# Fitting a nanobody to the loops of a DUF4253 protein

How does a binder grip a surface made mostly of loops? This site, on a DUF4253 domain-containing protein from Actinomycetes, mixes prolines, glycines and aliphatic side chains with exposed backbone and scattered charges. A binder must cover the nonpolar patches without stranding polar groups away from water.

Target sequence: MTLRDDVVQMMRDRAAARVWLTTLASPTSDFDELAIAAGLAPLGRAWVSVDGGRAEHFLAGLLRVDLAYKSEVMPEHRAEWLASEFVRAFGRYDVRFATNSPDLPDRFPFGWTPATGLAFDAGLAVIGRHGAAIYWVGDED

Starting nanobody: EVQLVESGGGLVQAGGSLRLSCVASGITISDHDMAWYRQPPGNERDWVATIYGDKTYYADSVKGRFTVSRDNAKNTLYLQMNSLEPEDTATYYCWDQTSRIWGQGTLVTVSS

Co-folded model of the target and the binder:
Amino acid sequence: MTLRDDVVQMMRDRAAARVWLTTLASPTSDFDELAIAAGLAPLGRAWVSVDGGRAEHFLAGLLRVDLAYKSEVMPEHRAEWLASEFVRAFGRYDVRFATNSPDLPDRFPFGWTPATGLAFDAGLAVIGRHGAAIYWVGDED
Amino acid sequence: EVQLVESGGGLVQAGGSLRLSCVASGITISDHDMAWYRQPPGNERDWVATIYGDKTYYADSVKGRFTVSRDNAKNTLYLQMNSLEPEDTATYYCWDQTSRIWGQGTLVTVSS
């Protein structure tokens, strides 16, 4: 089992947002295909590749605060634990991560390429040897 | 000033077809990544289709029924919608990802 069921449920229950979370049991080589499978727009050239440490930091911030005002919606230790579980679930080798922003979602300024029709959105995509996942949050202002 | 103006919406019976147009000014659409979104009544805006370069992409719910294209001479983006279903009822928006500009929207109503 690549990603634990309790981690999936807690990430789906992230407050104050619409959540997209999709996992694939088979690997894909294309972040755009993964986004489309989740019902998100493809980003094309706008994907920002990041390493696992940056991915974990990005996702922890995304889980912890709302996108508009950076108000805390989850305790920091829980956000960090969920982010670590998500990022590690796909192995240490031959794993790729991408976001829709060069910035961190828990700070200003935060610029992004939208994957939704909502006023704010951000997320992380992971493609590993044995599967893939994408986590996205969106909010209206 | 960059503007996107959608048209072609209206009332159509289930199983019917419509073609939406998005006329652009202030940009050259062949140089831009463009998309269609839709907002069903009482719901949030969802992605429908994207065209960038020679590649097109579709949401699963419309794949095989909708086709995005453009006519560079008219600086116009199109969405051909076939086999329409009541669930396709929404306001459809043109989106220019490159300039980050929305159109005003055009309403499509699909009756059963």
């Amino acid at each position: 089992m690549t990603l634990r069921d309790d981690v999936v449920q807690m990430m789906r229950d992230r407050a104050a947002a619409r959540v997209w979370l999709t996992t694939l049991a088979s690997p894909t080589s294309d972040f755009d295909e993964l986004a489309i499978a989740a019902g998100l727009a493809p980003l094309g050239r706008a994907w920002v590749s990041v390493d696992g440490g940056r991915a974990e930091h990005f996702l922890a911030g995304l889980l912890r605060v709302d996108l508009a005002y950076k108000s805390e919606v989850m305790p920091e230790h829980r956000a960090e634990w969920l982010a670590s579980e998500f990022v590690r679930a796909f192995g240490r080798y031959d794993v790729r991560f991408a976001t829709n922003s060069p910035d961190l979602p828990d700070r200003f300024p935060f610029g992004w390429t939208p994957a939704t029709g909502l006023a704010f959105d951000a997320g992380l995509a992971v493609i590993g040897r044995h599967g893939a996942a994408i986590y996205w949050v969106g909010d209206e202002d | 000033e960059v503007q996107l103006v959608e048209s072609g919406g209206g009332l159509v019976q289930a199983g019917g077809s419509l073609r939406l147009s998005c006329v652009a000014s202030g940009i050259t659409i062949s140089d831009h990544d463009m998309a269609w979104y839709r907002q069903p009544p009482g719901n949030e805006r969802d992605w429908v289709a994207t065209i960038y370069g020679d590649k097109t992409y579709y949401a699963d719910s419309v794949k095989g029924r909708f086709t995005v294209s453009r006519d560079n001479a008219k600086n116009t983006l199109y969405l051909q919608m076939n086999s329409l279903e009541p669930e396709d009822t929404a306001t459809y928006y043109c989106w220019d990802q490159t300039s980050r500009i929305w159109g005003q929207g055009t309403l499509v109503t699909v009756s059963s």

Nothing here is measured: all structures and changes in binding are a model's predictions. Residues are numbered sequentially along each chain, not by an antibody scheme. Each mutant is built on the best design so far, the incumbent, and compared with it.

## 1. Y52F

The binder's Tyr52, in CDR2, hydrogen-bonds to target Asp32 and rests against target Pro42 and Gly44. Swapping it for phenylalanine removes only the hydroxyl. Computed binding goes up sharply, and this mutant becomes the incumbent.

The ring keeps both packing partners and adds target Leu43. The hydrogen bond may not have repaid the cost of stripping water from its partners, or the freed ring may settle better.

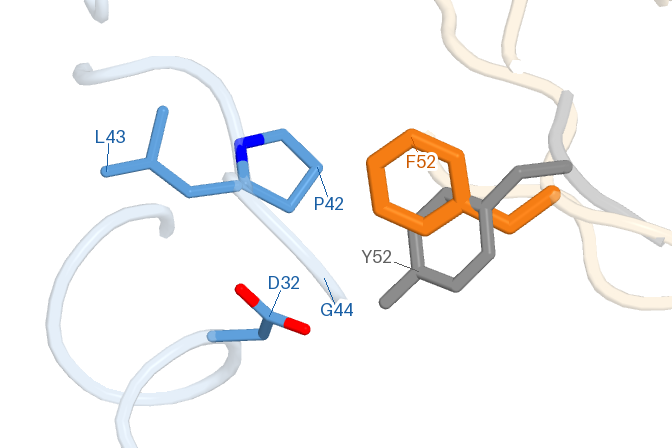
Y52F, with the old side chain in gray, the new one in orange, and target Asp32, Pro42, Leu43 and Gly44 in blue. The close-ups each come from a single predicted structure, whose polar contacts are dashed; a bond that most other predictions lack is treated as absent in the text.

## 2. W95K+R100A

Both swaps fall in CDR3, where Trp95 lies against target Pro114 and Arg100 hydrogen-bonds to target Thr113 and the backbone of Trp112. Computed binding goes far down.

The mutant cannot be placed reliably on the target. Losing either the ring against proline or the hydrogen-bond donor could be responsible.

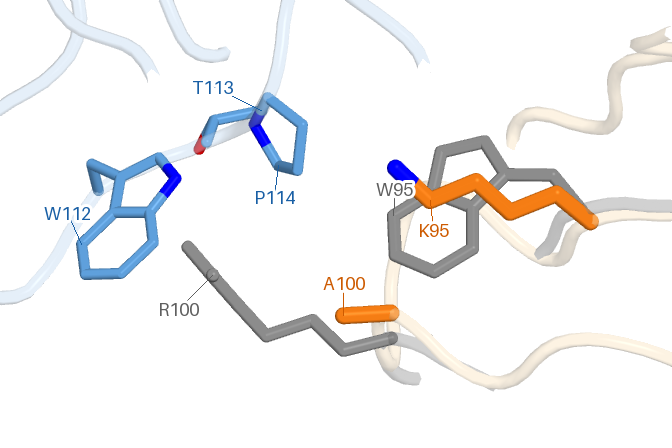
W95K+R100A laid onto the incumbent's pose, beside target Trp112, Thr113 and Pro114.

## 3. F52A

Alanine cuts the binder's Phe52, which covers target Pro42, Leu43 and Gly44, back to a methyl group. The result is a large drop in computed binding.

Ala52 makes no lasting contact, and the salt bridge from binder Asp33 to target Arg45 also disappears. The ring may therefore steady its neighbors as well as cover the loop.

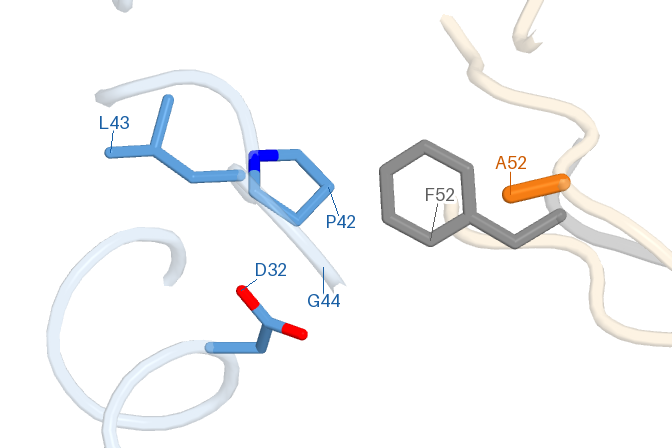
F52A with target Asp32, Pro42, Leu43 and Gly44.

## 4. F52S

Serine puts a small polar group in place of the same ring over target Pro42 to Gly44. Computed binding falls steeply.

Ser52 finds no consistent partner. Like alanine, it is probably too short to reach the loop.

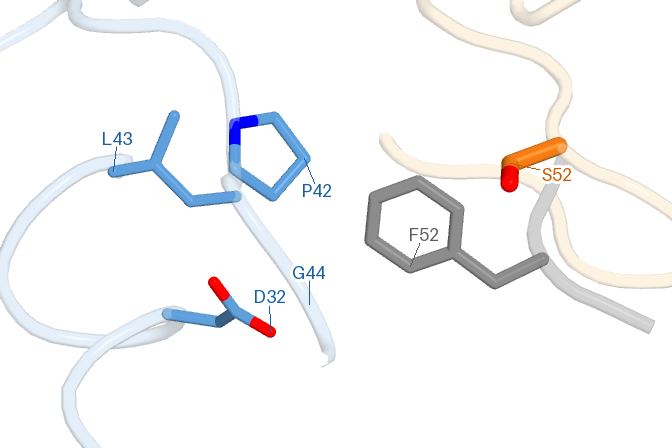
F52S near target Asp32, Pro42, Leu43 and Gly44.

## 5. D33T+Y57T

Threonine replaces both Asp33 in CDR1, the partner of target Arg45, and Tyr57 in CDR2, which leans on target Ile36 and Pro42. Together the swaps send computed binding far down.

No dependable pose emerges. A charge pair and a broad packing surface vanish at once, so their effects cannot be separated here.

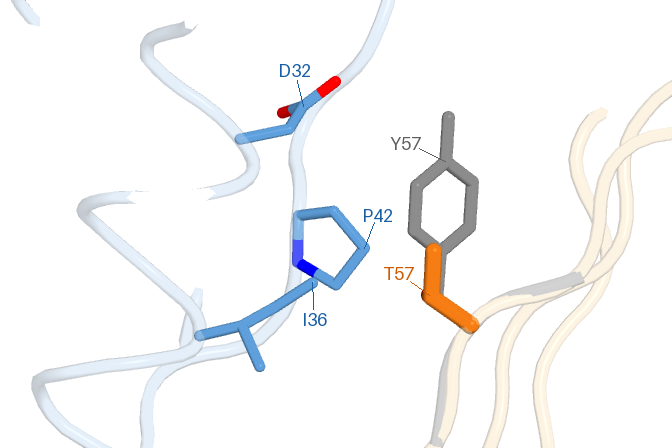
Y57T laid onto the incumbent's pose, with target Asp32, Ile36 and Pro42.

## 6. Q97G+R100K

In CDR3, Gln97 hydrogen-bonds to the backbone of target Leu43 and touches target Thr113, while Arg100 bonds to target Trp112 and Thr113. With glycine and lysine in their places, computed binding goes down heavily.

The new contacts are uncertain. Glycine has no side chain to span the two target loops, and lysine keeps arginine's charge without its flat array of donors. Either could matter.

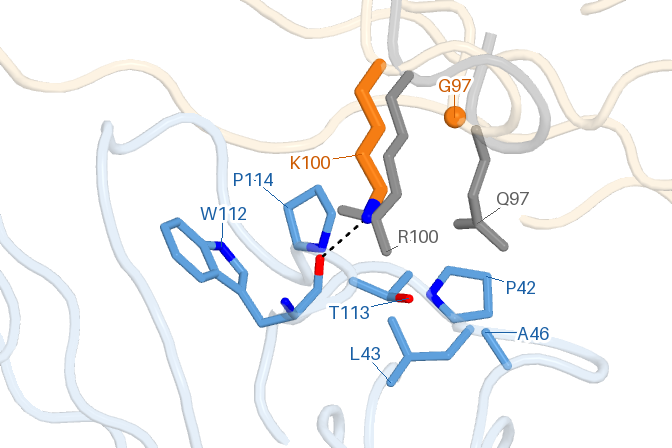
Q97G+R100K among target Leu43, Trp112, Thr113 and Pro114.

## 7. Y57I

Isoleucine offers a branched aliphatic group where the binder's Tyr57 meets target Ile36 and Pro42. Computed binding drops a long way.

The model settles on no trustworthy arrangement. Hydrophobicity alone seems insufficient, perhaps because the patch suits the reach and flat face of a ring.

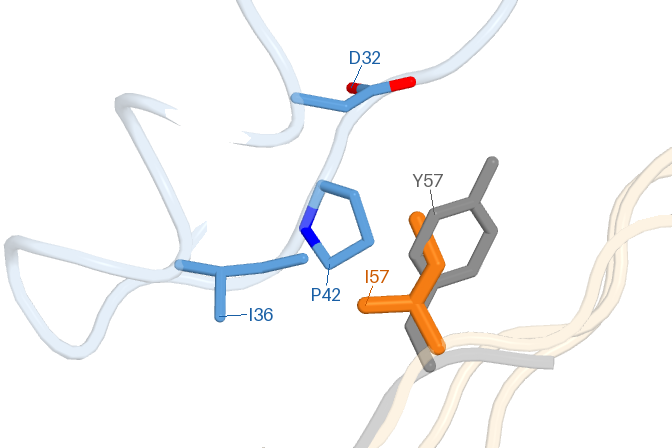
Y57I beside target Asp32, Ile36 and Pro42.

## 8. Q97Y

The binder's Gln97, which links the target's Leu43 backbone and Thr113, becomes tyrosine. Down goes computed binding, by a wide margin.

The pose is too uncertain to read contacts from. Tyrosine can hydrogen-bond, but its rigid ring probably cannot put a donor where the amide does.

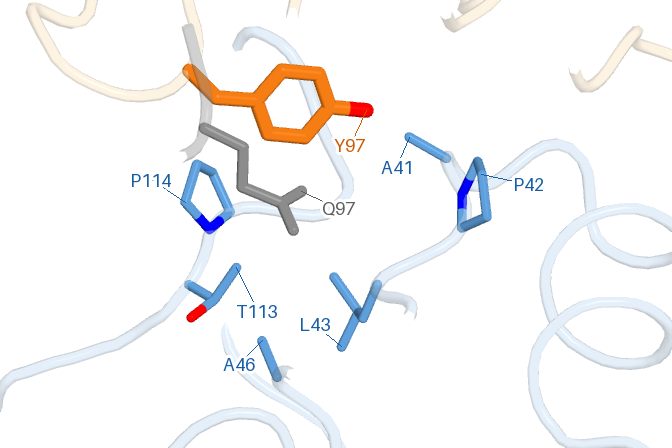
Q97Y with target Pro42, Leu43, Thr113 and Pro114.

## 9. F52K+R100Q

Lysine replaces the binder's Phe52 over target Pro42 to Gly44, and glutamine replaces its Arg100 beside target Trp112 and Thr113. Computed binding goes down sharply.

No reliable complex is predicted. A charge may be unwelcome on the nonpolar loop, and glutamine may fall short of the target backbone, but neither swap is tested alone.

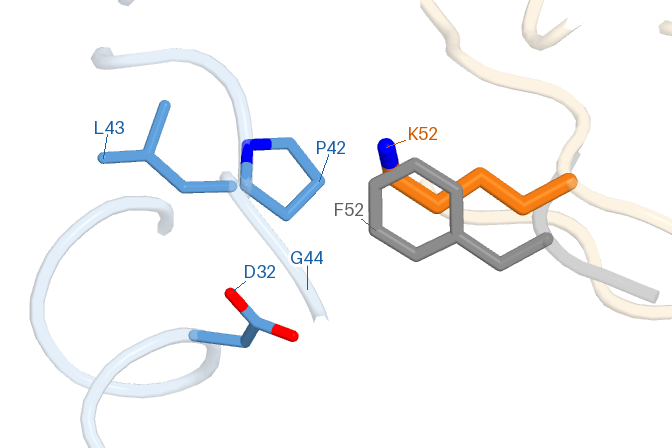
F52K near target Asp32, Pro42, Leu43 and Gly44.

## 10. Q97W

Tryptophan brings a large ring with an NH donor to binder position 97, where glutamine contacts target Leu43 and Thr113. This lowers computed binding greatly.

The binder's placement is unresolved. Taken with tyrosine, the result suggests that the space between these loops suits a slim, flexible side chain.

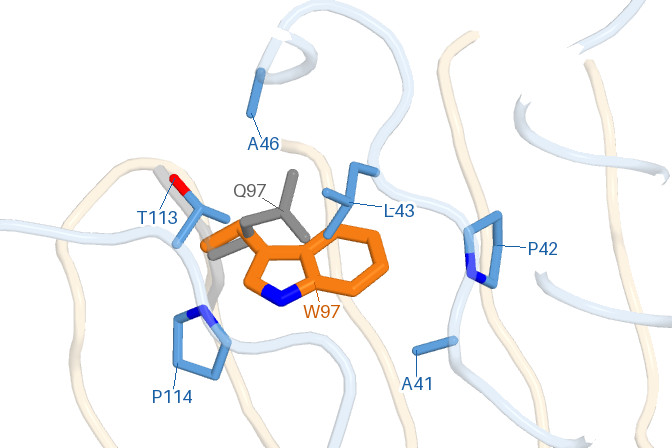
Q97W laid onto the incumbent's pose, among target Pro42, Leu43, Thr113 and Pro114.

## 11. F52Q+Y57V

Two CDR2 rings share target Pro42, with Phe52 also reaching target Leu43 and Gly44, and Tyr57 reaching target Ile36. When they become glutamine and valine, computed binding plunges.

The mutant has no well-defined pose. Removing both rings plausibly uncovers much of this patch, though each swap's share is unknown.

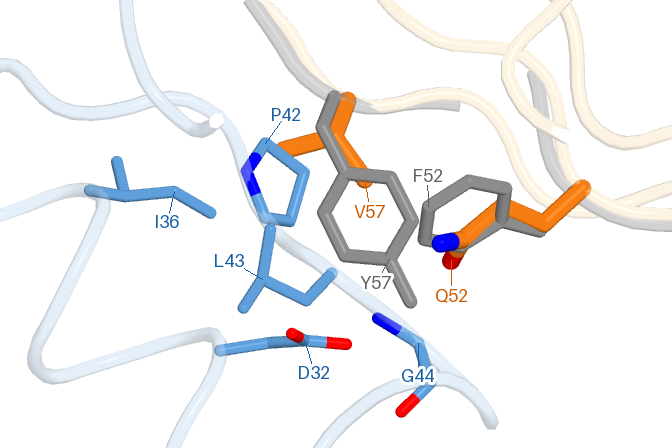
F52Q+Y57V with target Ile36, Pro42, Leu43 and Gly44.

## 12. D33Y

The binder's Asp33 gives up its salt bridge with target Arg45 to become tyrosine. Computed binding ends up far below the incumbent's.

New contacts cannot be assigned with confidence. The ring may be too bulky or rigid to offer anything in exchange for the charge pair.

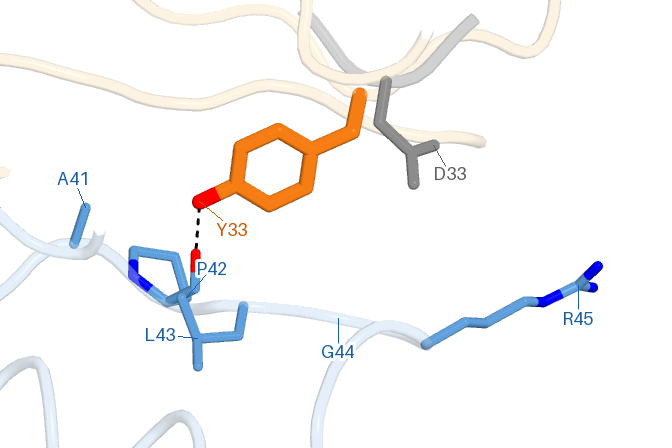
D33Y beside target Pro42, Leu43, Gly44 and Arg45.

## 13. D33L

Leucine has roughly the branched shape of the binder's Asp33, but no charge to pair with target Arg45. Computed binding goes up, and the new incumbent carries D33L+Y52F.

Leu33 nestles against target Leu43, while binder Phe52 trades target Pro42 and Leu43 for target Arg45. Compact nonpolar packing appears to be worth more here than the salt bridge, whose partners must compete with water.

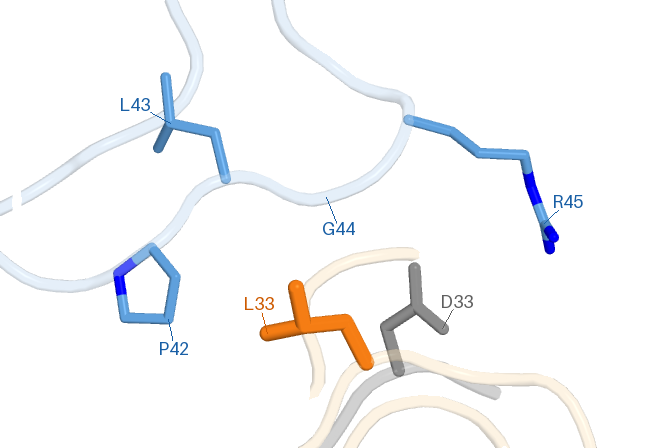
D33L beside target Pro42, Leu43, Gly44 and Arg45.

## 14. Y58W

Tyr58 in CDR2 only grazes target Ile36, and tryptophan enlarges its ring. Computed binding holds about level, so the incumbent stays.

Trp58 makes the same glancing contact. The position probably lies too near the rim for extra surface to count.

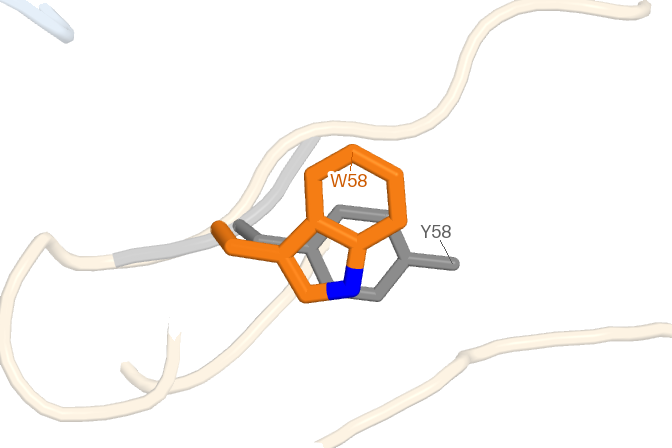
Y58W, with no target residue close enough to be drawn.

## 15. L33D+R100N

The binder's Leu33, against target Leu43, returns to aspartate, and its Arg100, bonded to the backbone of target Trp112, becomes asparagine. A steep fall in computed binding follows.

Asp33 regains its bridge to target Arg45, and binder Phe52 resumes its earlier contacts. Asn100 loses the backbone bond and merely brushes target Pro114. Since the fall exceeds the gain from D33L, the shorter side chain at 100 likely adds to the cost.

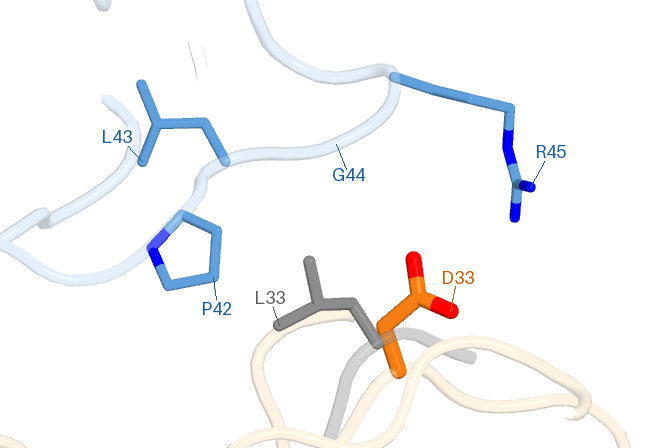
L33D with target Pro42, Leu43, Gly44 and Arg45.

## 16. G53D+T98D

Neither Gly53 in CDR2 nor Thr98 in CDR3 has a regular partner on the target. With aspartate at both, computed binding rises, and both swaps pass into the incumbent.

Asp53 forms a salt bridge with target Arg45, which binder Phe52 no longer touches, while Asp98 makes no stable contact. The bridge is the likelier explanation, since it pairs the arginine without sacrificing Leu33, but no mutant isolates it.

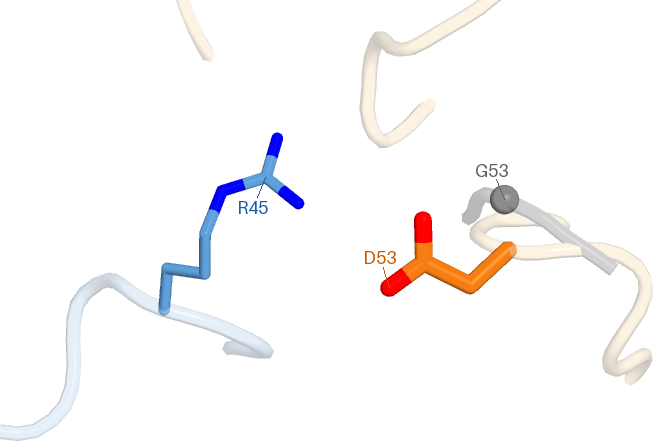
G53D and target Arg45.

## 17. Y57L

The binder's Tyr57 now lies against target Asp32, Ile36 and Pro42. Swapping it for leucine takes computed binding down, and tyrosine stays.

Leu57 keeps target Ile36 and Pro42 but loses Asp32. Elsewhere, binder Arg100 gains contact with target Pro114, and binder Trp102 with target Gly117, without making up the difference. As with isoleucine, an aliphatic group seems to cover the patch less well than the ring.

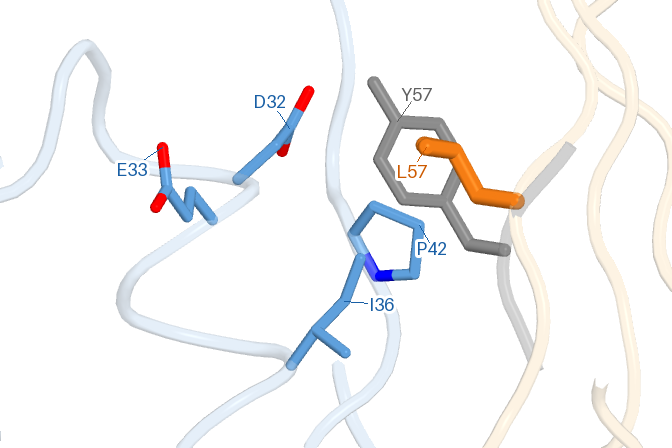
Y57L near target Asp32, Glu33, Ile36 and Pro42.

## What the target asks of a binder

The best design is mutant 16, which carries D33L+Y52F+G53D+T98D and has computed binding far above the starting nanobody's.

Final sequence: EVQLVESGGGLVQAGGSLRLSCVASGITISDHLMAWYRQPPGNERDWVATIFDDKTYYADSVKGRFTVSRDNAKNTLYLQMNSLEPEDTATYYCWDQDSRIWGQGTLVTVSS

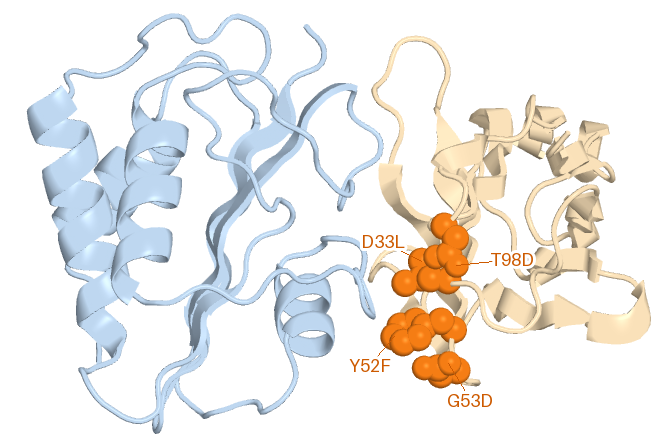
The final complex, with the target in pale blue, the binder in pale orange and the side chains that differ from the start as orange spheres.

Along the target's Pro42 to Gly44 loop and the nearby helix, the predictions favor nonpolar side chains of particular shapes: leucine at binder position 33, phenylalanine at 52 and tyrosine at 57. They also favor a design that meets target Arg45 with an aspartate at 53, although that swap is seen only together with T98D.

In CDR3, they favor keeping Gln97 and Arg100, which hydrogen-bond to the target backbone at Leu43 and Trp112, and Trp95, which covers target Pro114. The evidence for positions 95 and 100 comes only from paired swaps.

The framework carries the rest of the modelled interface, untested by any swap. Binder Trp47 covers target Ile36 and Leu40 to Pro42, binder Tyr37 and Arg45 meet target Gly117, and binder Glu44 and Asp46 pair with target Arg18.

The predictions argue against small side chains at binder position 52, aliphatic replacements at 57, and bulky rings at 33 or 97. Enlarging position 58 brings no computed benefit. They also suggest judging each polar contact separately, since the favored design keeps its hydrogen bonds to the target backbone but gives up those side-chain pairings that Tyr52 and Asp33 supply at the start.